The target was a ParA family protein from Actinomycetota, a member of a group of ATPases best known for positioning DNA within bacterial cells. The site comprised two helical stretches and nearby loops, where hydrophobic side chains lay among charged ones.

Target sequence: MGGVVAVLNQKGGVGKTTVTLGLASAAAAAGHRVLVVDLDPQASSTWVLGLDPSRVDVSTADVLGRTAAGKAMVPSAWGGEVWVIPASPRLLAREHGGNPTRLRDALVEVSDQFHAVLIDCPPSLGALSASALSAASHAVIVVEPSALGLRGIGAVADLVDDVWDTHNPDLELAGVIVNKVPAVSTEADRRYEELARIVGKKAIWQPVVPHRVIVNQAIGERRPIHTYGARSGEVSEVFDKLWAKLRRITRP

Starting 90-residue minibinder: MSEEVKEYAKRLIRAAERGDDEAFNEIMEEYMEEMGVKSVEDALDAYEELREALEDLLEDLGDRGLYHRVLLKFFKKFREIVKEIEERER

A model of the two together, with the target as the first chain:
């Protein structure tokens, strides 16, 4: 089975969707098949992958009900390697109740078709994020240096611990991806070192994701970061290395 | 790394292996008291030293599930200790 990786952040704005889609772009560039599961009611990854969330017929909301993942997954606009189970506004209704392990059961049916499944979690740490963690083999936390702190990572750790104790004792917290790192910043360096003291240097994936205008442009143009040639080379290389690490960690 | 810190790390791992969260938390509190923790910076210094000992021992054991379980519960308890210190400091 390909690895199922939940991509979380402690709150919105730190770029978990950017990281999720950067990894998907790197997978495609390597000729690897990847499934993006959009579990965020804002549906950002759905939109960037070329779908209109308001016009999606079958979505993650339906998979959380009774719909088979295979009926919900579709090719993205990024080509045949990147597939998506899209989000829709109906996903908001799934924050109440439901079967906490339904997503896991649905994804088991399809995950062998992909080198990895990437779950783009909502910024809230509620029922949808718990469902993602119940389905995942690994969780990765996305942070940015200007917002690093004990309290933010702690909230994610609490949820991972709860899921570990209830529905998914095999879940591994695989580490932290630091996003939006400015080229030169004494403050960002200090925040990074504070993070390293807390989580350990081995838990912080390398390289860090630099803060670059081309990333925002790729998101706005709804294109894989890898398609910008030399303009994105630095960022593309970062995501290639992070994708390689993800593949190493998630191999059985 | 001192032998005392290594012994606390071994005790934490054993508590986690048997699922004894109460013992785990008590060992953490005992450790912080033994290290003379009075401030958030004291707590972070003590935490970092014990985390390194835990990582070394857990890497040697090679059990990835245990590795993540121990370090996650260790971090969770550390957060609680820091919160208590901050509440006392006004």
């Amino acid at each position: 089975m390909g690895g199922v990786v939940a991509v979380l952040n402690q709150k919105g704005g730190v770029g978990k969707t950017t990281v999720t889609l950067g990894l998907a772009s790197a997978a495609a560039a390597a000729g690897h098949r990847v499934l993006v599961v959009d579990l965020d009611p804002q549906a950002s990854s759905t939109w960037v992958l070329g779908l209109d969330p308001s016009r999606v017929d079958v979505s993650t909301a339906d998979v959380l009900g009774r719909t088979a993942a295979g009926k919900a997954m579709v090719p993205s606009a990024w080509g045949g390697e990147v597939w998506v189970i899209p989000a829709s506004p109906r996903l908001l209704a799934r924050e109440h109740g439901g079967n906490p392990t339904r997503l896991r059961d649905a994804l088991v049916e399809v995950s062998d078709q992909f080198h990895a499944v990437l779950i783009d979690c909502p910024p809230s740490l509620g029922a949808l994020s718990a469902s993602a963690l119940s389905a995942a083999s690994h969780a990765v936390i996305v942070v940015e240096p200007s917002a690093l702190g004990l309290r933010g990572i702690g909230a994610v750790a609490d949820l991972v611990d709860d899921v570990w104790d209830t529905h998914n004792p095999d879940l591994e917290l695989a580490g932290v991806i630091v996003n939006k790192v400015p080229a030169v910043s004494t403050e960002a360096d200090r925040r990074y070192e504070e993070l390293a003291r807390i989580v350990g240097k081995k838990a912080i994936w390398q390289p860090v994701v630099p803060h670059r205008v081309i990333v925002n442009q790729a998101i706005g143009e709804r294109r894989p970061i890898h398609t910008y040639g030399a303009r994105s080379g630095e960022v593309s290389e970062v995501f290639d290395k992070l994708w390689a690490k993800l593949r190493r960690i998630t191999r059985p | 790394m001192s032998e005392e810190v290594k012994e606390y790390a071994k005790r934490l791992i054993r508590a986690a292996e048997r699922g004894d969260d109460e013992a785990f938390n008590e060992i953490m509190e005992e450790y912080m008291e033994e290290m003379g923790v009075k401030s958030v910076e004291d707590a972070l210094d003590a935490y970092e030293e014990l985390r390194e000992a835990l990582e070394d021992l857990l890497e040697d054991l090679g059990d990835r599930g245990l590795y993540h379980r121990v370090l996650l519960k260790f971090f969770k308890k550390f957060r609680e200790i820091v919160k208590e210190i901050e509440e006392r400091e006004r």

Everything said here about structures and binding outcomes comes from computed predictions, not measurements.

Below, residues numbered up to 90 belong to the binder, and those from 150 upward to the target. Initially, binder helix 3 faced the target from Arg197 to Lys202. Helix 4 ran along the target helix from Leu150 to Asp165 and reached the loop holding Glu172 and Leu173. A script made each candidate by mutating the running best, beginning with the starting design.

## Candidate 1

The mutations p.Arg69Leu/p.Phe75Trp/p.Arg79Leu came out behind in the prediction. Leu69 still lay against target Trp164, but Trp75 exchanged the phenylalanine's contacts with Leu150, Gly154, Ala157 and Ile198 for Leu173 and Val199, keeping Ile153. Leu79 could form neither the arginine's salt bridge to Asp158 nor its hydrogen bond to the Gly154 backbone. Either the repacking or the lost polar bonds could have contributed.

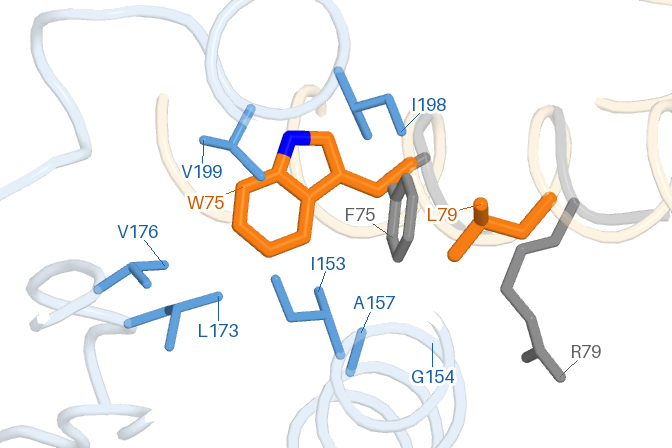
The mutations p.Phe75Trp/p.Arg79Leu near target Ile153, Gly154 and Leu173, with old side chains gray, new ones orange and target residues blue. These views use one predicted model apiece and draw its polar contacts as dashes; the description keeps to bonds found in a majority of the models.

## Candidate 2

On its own, p.Glu48Met produced a large predicted loss. Glu48, on helix 3, had rested against target Arg197 and paired with its charge. With neutral methionine there, the binder could not be placed reliably, which suggested that the charge pair helped locate the helix.

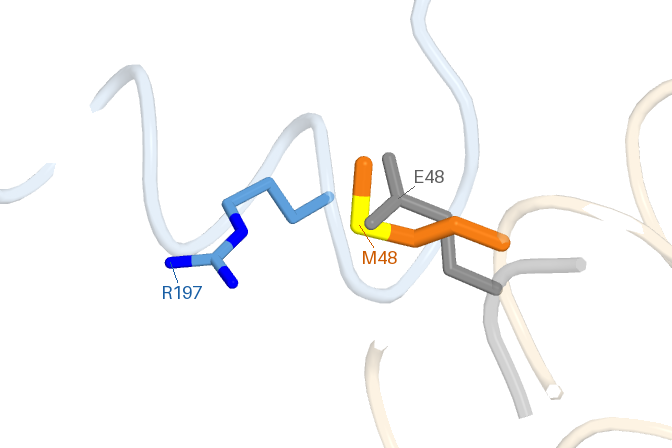
The mutation p.Glu48Met beside target Arg197.

## Candidate 3

The combination p.Leu44Phe/p.Phe78Lys/p.Glu86Gln fell far behind in the prediction. Leu44 had touched target Arg197, Phe78 had covered Leu150, and Glu86 had formed a salt bridge with Arg151. No dependable binding arrangement emerged. Putting a charge beside hydrophobic Leu150 was one plausible cost, though it was not isolated.

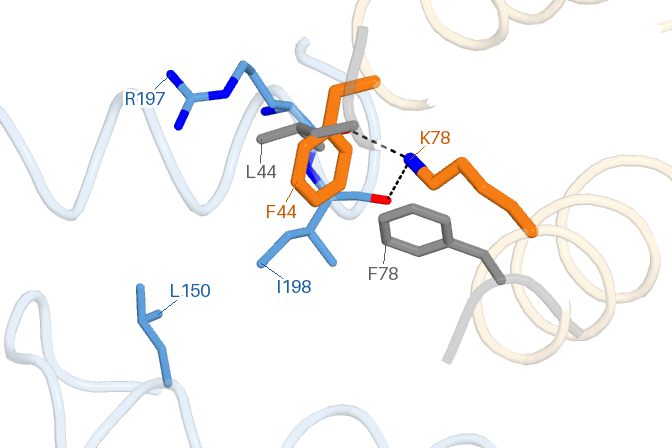
The mutations p.Leu44Phe/p.Phe78Lys with target Leu150, Arg197 and Ile198.

## Candidate 4

A large predicted loss followed p.Glu55Lys/p.Arg79Gln. Glu55 had only grazed target Val199 and Gly200, whereas Arg79 had bonded to Gly154 and Asp158. Glutamine is shorter than arginine and uncharged, so losing the Asp158 salt bridge may have mattered, but the modelled complex was too uncertain to interpret.

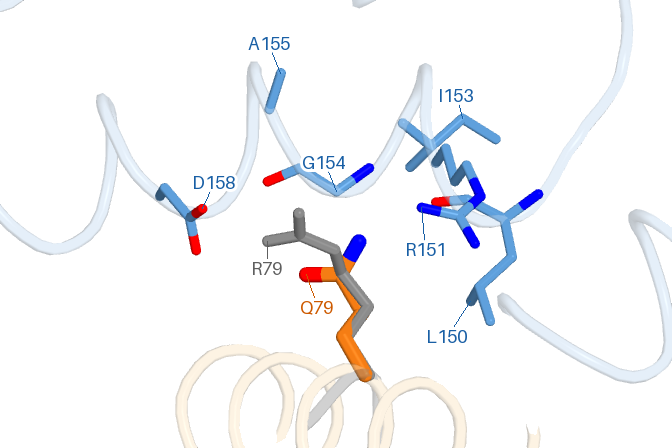
The mutation p.Arg79Gln, overlaid on the earlier design's pose, near target Gly154 and Asp158.

## Candidate 5

The single mutation p.His68Gln came out ahead in the prediction and became the running best. On helix 4, glutamine gave up the histidine's hydrogen bond to target Glu172, but stayed against Glu172 and Leu173, kept the bond to the Leu173 backbone and added contact with Trp164. Its flexible amide may have fitted this junction of helix and loop better than a ring. Binder Arg69 also gained a hydrogen bond to the Pro169 backbone, while some packing elsewhere disappeared.

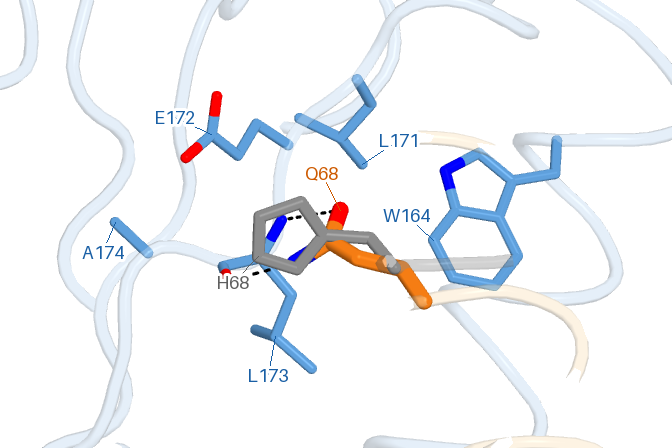
The mutation p.His68Gln among target Trp164, Glu172 and Leu173.

## Candidate 6

With p.Arg51Asp/p.Phe75Thr, the design came out far behind in the prediction. Arg51 had donated a hydrogen bond to the backbone of target Arg197, and Phe75 had spanned the patch between Leu150 and Ile198. Aspartate cannot donate that bond, and threonine is small and polar. Either change might explain why the binder found no convincing placement.

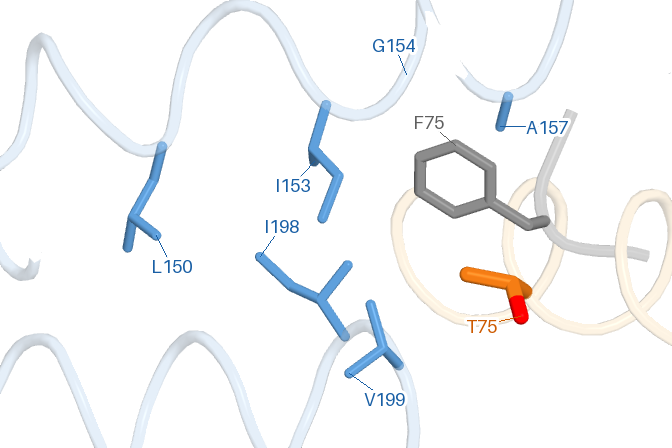
The mutation p.Phe75Thr facing target Leu150, Ile153, Ala157 and Ile198.

## Candidate 7

The pair p.Arg69Tyr/p.Leu72Ile gave a predicted loss. Arg69 had engaged target Trp164, Asp165 and the Pro169 backbone, while tyrosine merely brushed Asp161 and Trp164. Ile72 retained Ala157 and Trp164 but lost Asp161. The missing polar bonds, isoleucine's different branching, or both may have loosened helix 4.

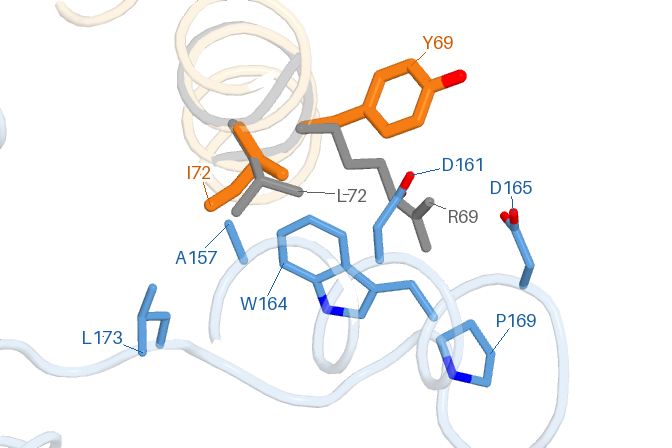
The mutations p.Arg69Tyr/p.Leu72Ile near target Ala157, Asp161, Trp164 and Asp165.

## Candidate 8

The prediction put p.Asp45Glu/p.Glu55Lys/p.Arg69Val far behind. Glu45 kept its negative charge yet lost the salt bridge to target Arg197, and Lys55 brought a positive charge close to Lys202. Val69 still touched Trp164 but offered no bonds to Asp165 or Pro169, while binder Gln68 and Leu72 lost their packing against Trp164. Poorer charge matching on both helices was a likely contributor.

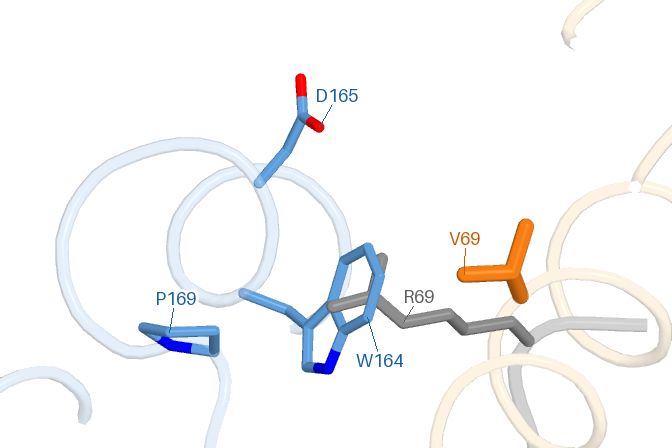
The mutation p.Arg69Val beside target Trp164, Asp165 and Pro169.

## Candidate 9

Together, p.Gly65Lys/p.Lys76Met/p.Glu80Asp brought a predicted gain and joined Gln68 in the running best. Where glycine had made no lasting contact, Lys65 formed a salt bridge with Asp170 in the target loop. Met76 replaced the lysine's salt bridges to Asp158 and Asp161 with packing against Asp161, and position 80 had no stable contact before or after. Binder Leu72 also reached Val160, and Arg51 regained Gly200. The new charge pair, the extra packing and the removal of a flexible glycine from a helix could each have helped.

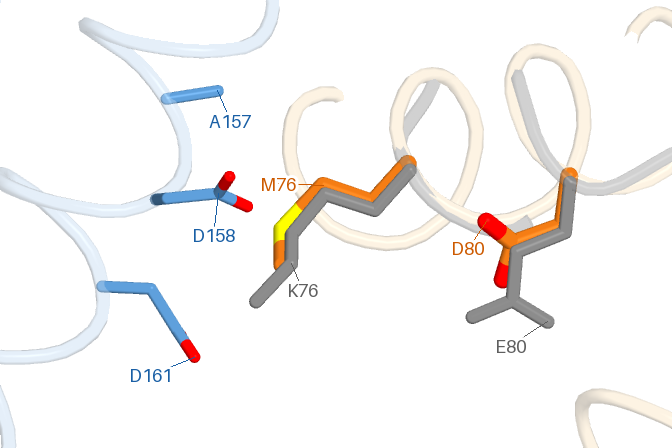
The mutations p.Lys76Met/p.Glu80Asp with target Ala157, Asp158 and Asp161.

## Candidate 10

The candidate carrying p.Leu44Ile/p.Phe78Trp finished behind in the prediction. Trp78 kept target Leu150 and added Ile198, but Ile44 scarcely reached Arg197, which leucine had lain against. Binder Val82 also lost Leu150, and Arg51 lost Gly200. The larger ring apparently did not make up for the packing lost elsewhere.

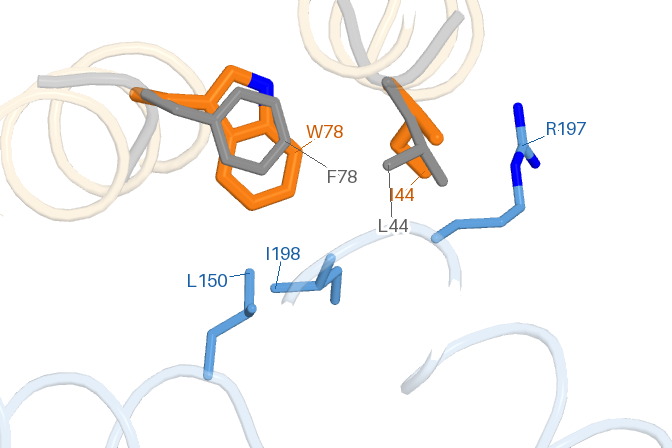
The mutations p.Leu44Ile/p.Phe78Trp near target Leu150, Arg197 and Ile198.

## Candidate 11

For p.Lys65Arg/p.Phe78Met, the result was a predicted loss. Arg65 preserved the salt bridge to target Asp170 and added packing and a backbone hydrogen bond at Pro169. Met78, however, no longer held Leu150, and binder Leu44 slipped off Arg197. These losses may have outweighed the additions at the loop.

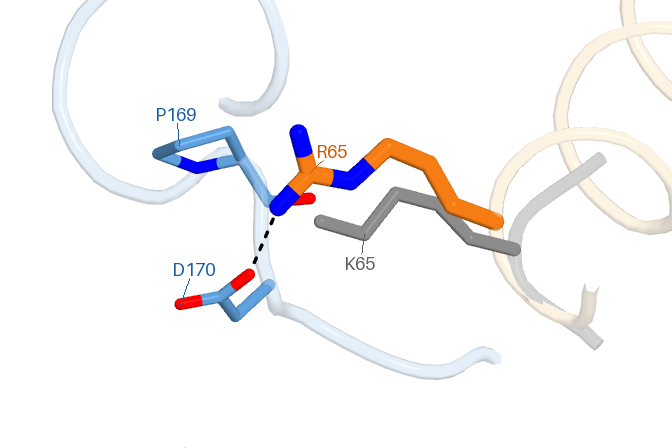
The mutation p.Lys65Arg beside target Pro169 and Asp170.

## Candidate 12

Introducing p.Arg51Met/p.Gln68Leu led to a large predicted loss. Both original side chains had hydrogen-bonded to the target backbone, Arg51 at Arg197 and Gln68 at Leu173. Their nonpolar replacements could not: Met51 made only glancing contacts, and Leu68 touched just Leu173. Exposed backbone groups here seemed to need polar partners, although the two effects were not separated.

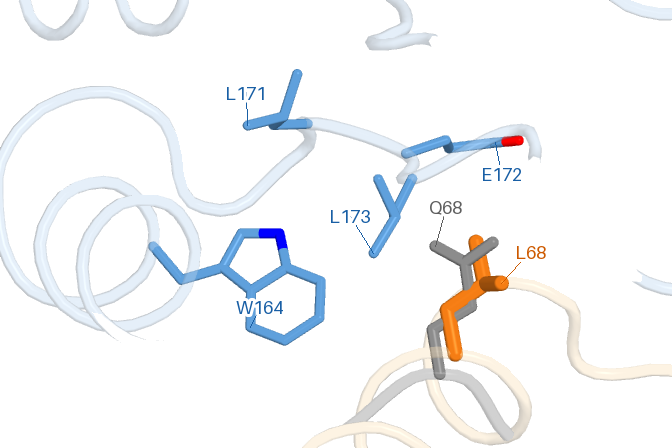
The mutation p.Gln68Leu among target Trp164, Glu172 and Leu173.

## Candidate 13

The mutations p.Leu44Tyr/p.Phe75Ile moved ahead in the prediction and were carried into the running best. Tyr44 lay against target Ile198 as well as Arg197. Ile75 kept only Ile198 from the phenylalanine's broad patch, but binder Met76 now reached Ala157, Arg79 reached Leu150, and Arg69 paired with Asp165. The smaller residue may have let helix 4 settle differently, or tyrosine may have supplied the benefit.

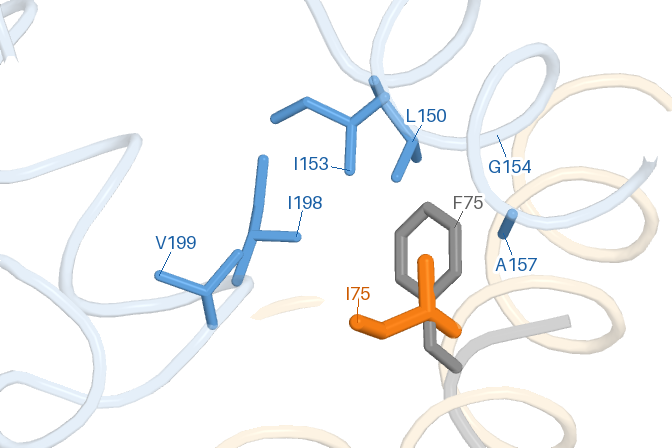
The mutation p.Phe75Ile facing target Leu150, Ala157 and Ile198.

## Candidate 14

The pair p.Glu59Lys/p.Leu72Gly dropped far behind in the prediction. Reversing the charge at position 59 removed the salt bridge to target Lys202. Leu72 had nestled among Ala157, Val160, Asp161 and Trp164, whereas glycine hardly reached Ala157. That probably left a gap in the interface, and it may also have weakened the helix.

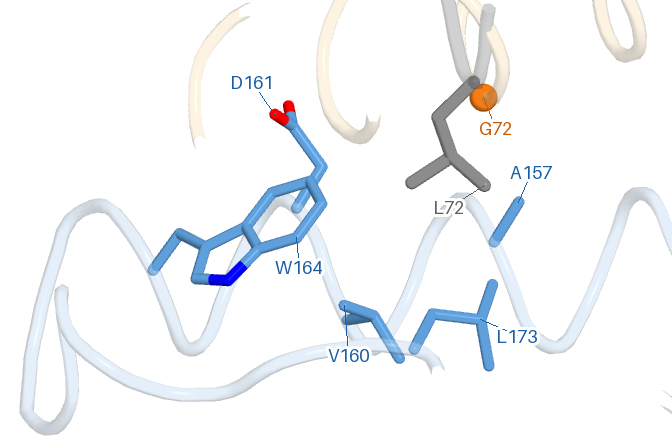
The mutation p.Leu72Gly opposite target Ala157, Val160, Asp161 and Trp164.

## Candidate 15

With p.Glu48Asp/p.Leu72Lys came a large predicted loss. The binder had no trustworthy placement, so only the old contacts offered clues. Aspartate may have been too short to meet target Arg197 as Glu48 had, and lysine would have put a charge into the largely hydrophobic seat of Leu72.

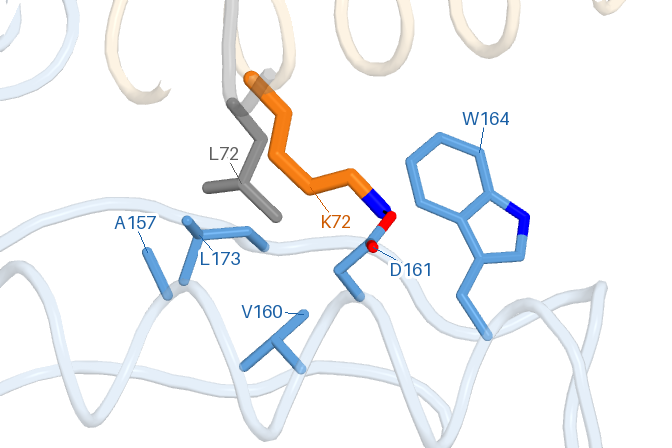
The mutation p.Leu72Lys with target Ala157, Val160, Asp161 and Trp164.

## Candidate 16

The combination p.Asp45Lys/p.Gln68Glu came out about level in the prediction, leaving the running best unchanged. Lys45 lost the salt bridge to target Arg197. Glu68 kept the packing and the Leu173 backbone bond, and also touched the like-charged Glu172. The contacts did not explain why two seemingly unfavorable charge changes were tolerated.

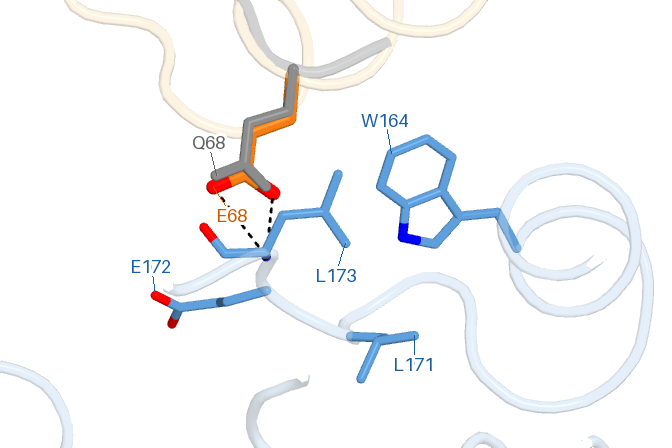
The mutation p.Gln68Glu near target Trp164, Glu172 and Leu173.

## The final design

Candidate 13 was the best overall and came out far ahead of the start in the prediction, with a confidently modelled interface. It carried p.Leu44Tyr/p.Gly65Lys/p.His68Gln/p.Phe75Ile/p.Lys76Met/p.Glu80Asp.

Final sequence: MSEEVKEYAKRLIRAAERGDDEAFNEIMEEYMEEMGVKSVEDAYDAYEELREALEDLLEDLGDRKLYQRVLLKFIMKFRDIVKEIEERER

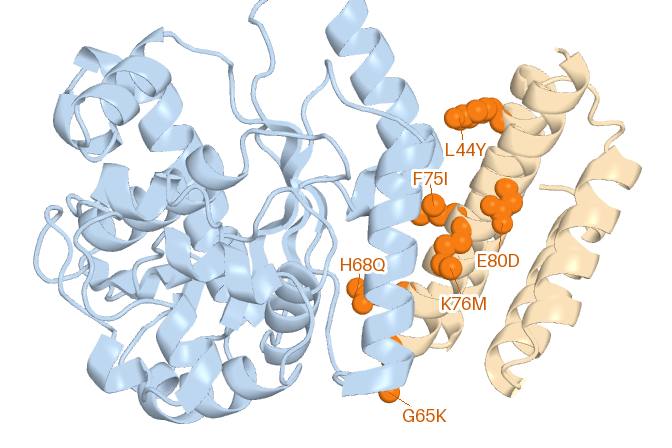
The final complex, with the target pale blue, the binder pale orange and side chains that differ from the start as orange spheres.

On binder helix 3, the predictions favored glutamate at 48 against target Arg197, arginine at 51 to bond with its backbone, and an acid at 59 facing Lys202. Tyrosine at 44 and isoleucine at 75, on helix 4, were favored as a pair around Ile198.

Elsewhere on helix 4, they favored leucine at 72 beside Val160 and Trp164, phenylalanine at 78 over Leu150, and a flexible hydrogen-bonding residue such as glutamine at 68 for the Leu173 backbone. Basic residues at 65, 69 and 79 matched Asp170, Asp165 and Asp158, while the salt bridges from 45 and 76 appeared dispensable in the combinations tried.

Only positions 48 and 68 were mutated alone, so the other preferences remained less certain. With that caution, the predictions argued against neutralizing Glu48, placing glycine or a charge at 72, putting polar residues at 75 or 78, introducing lysine at 55 near target Lys202, and replacing partners of the target backbone with nonpolar side chains.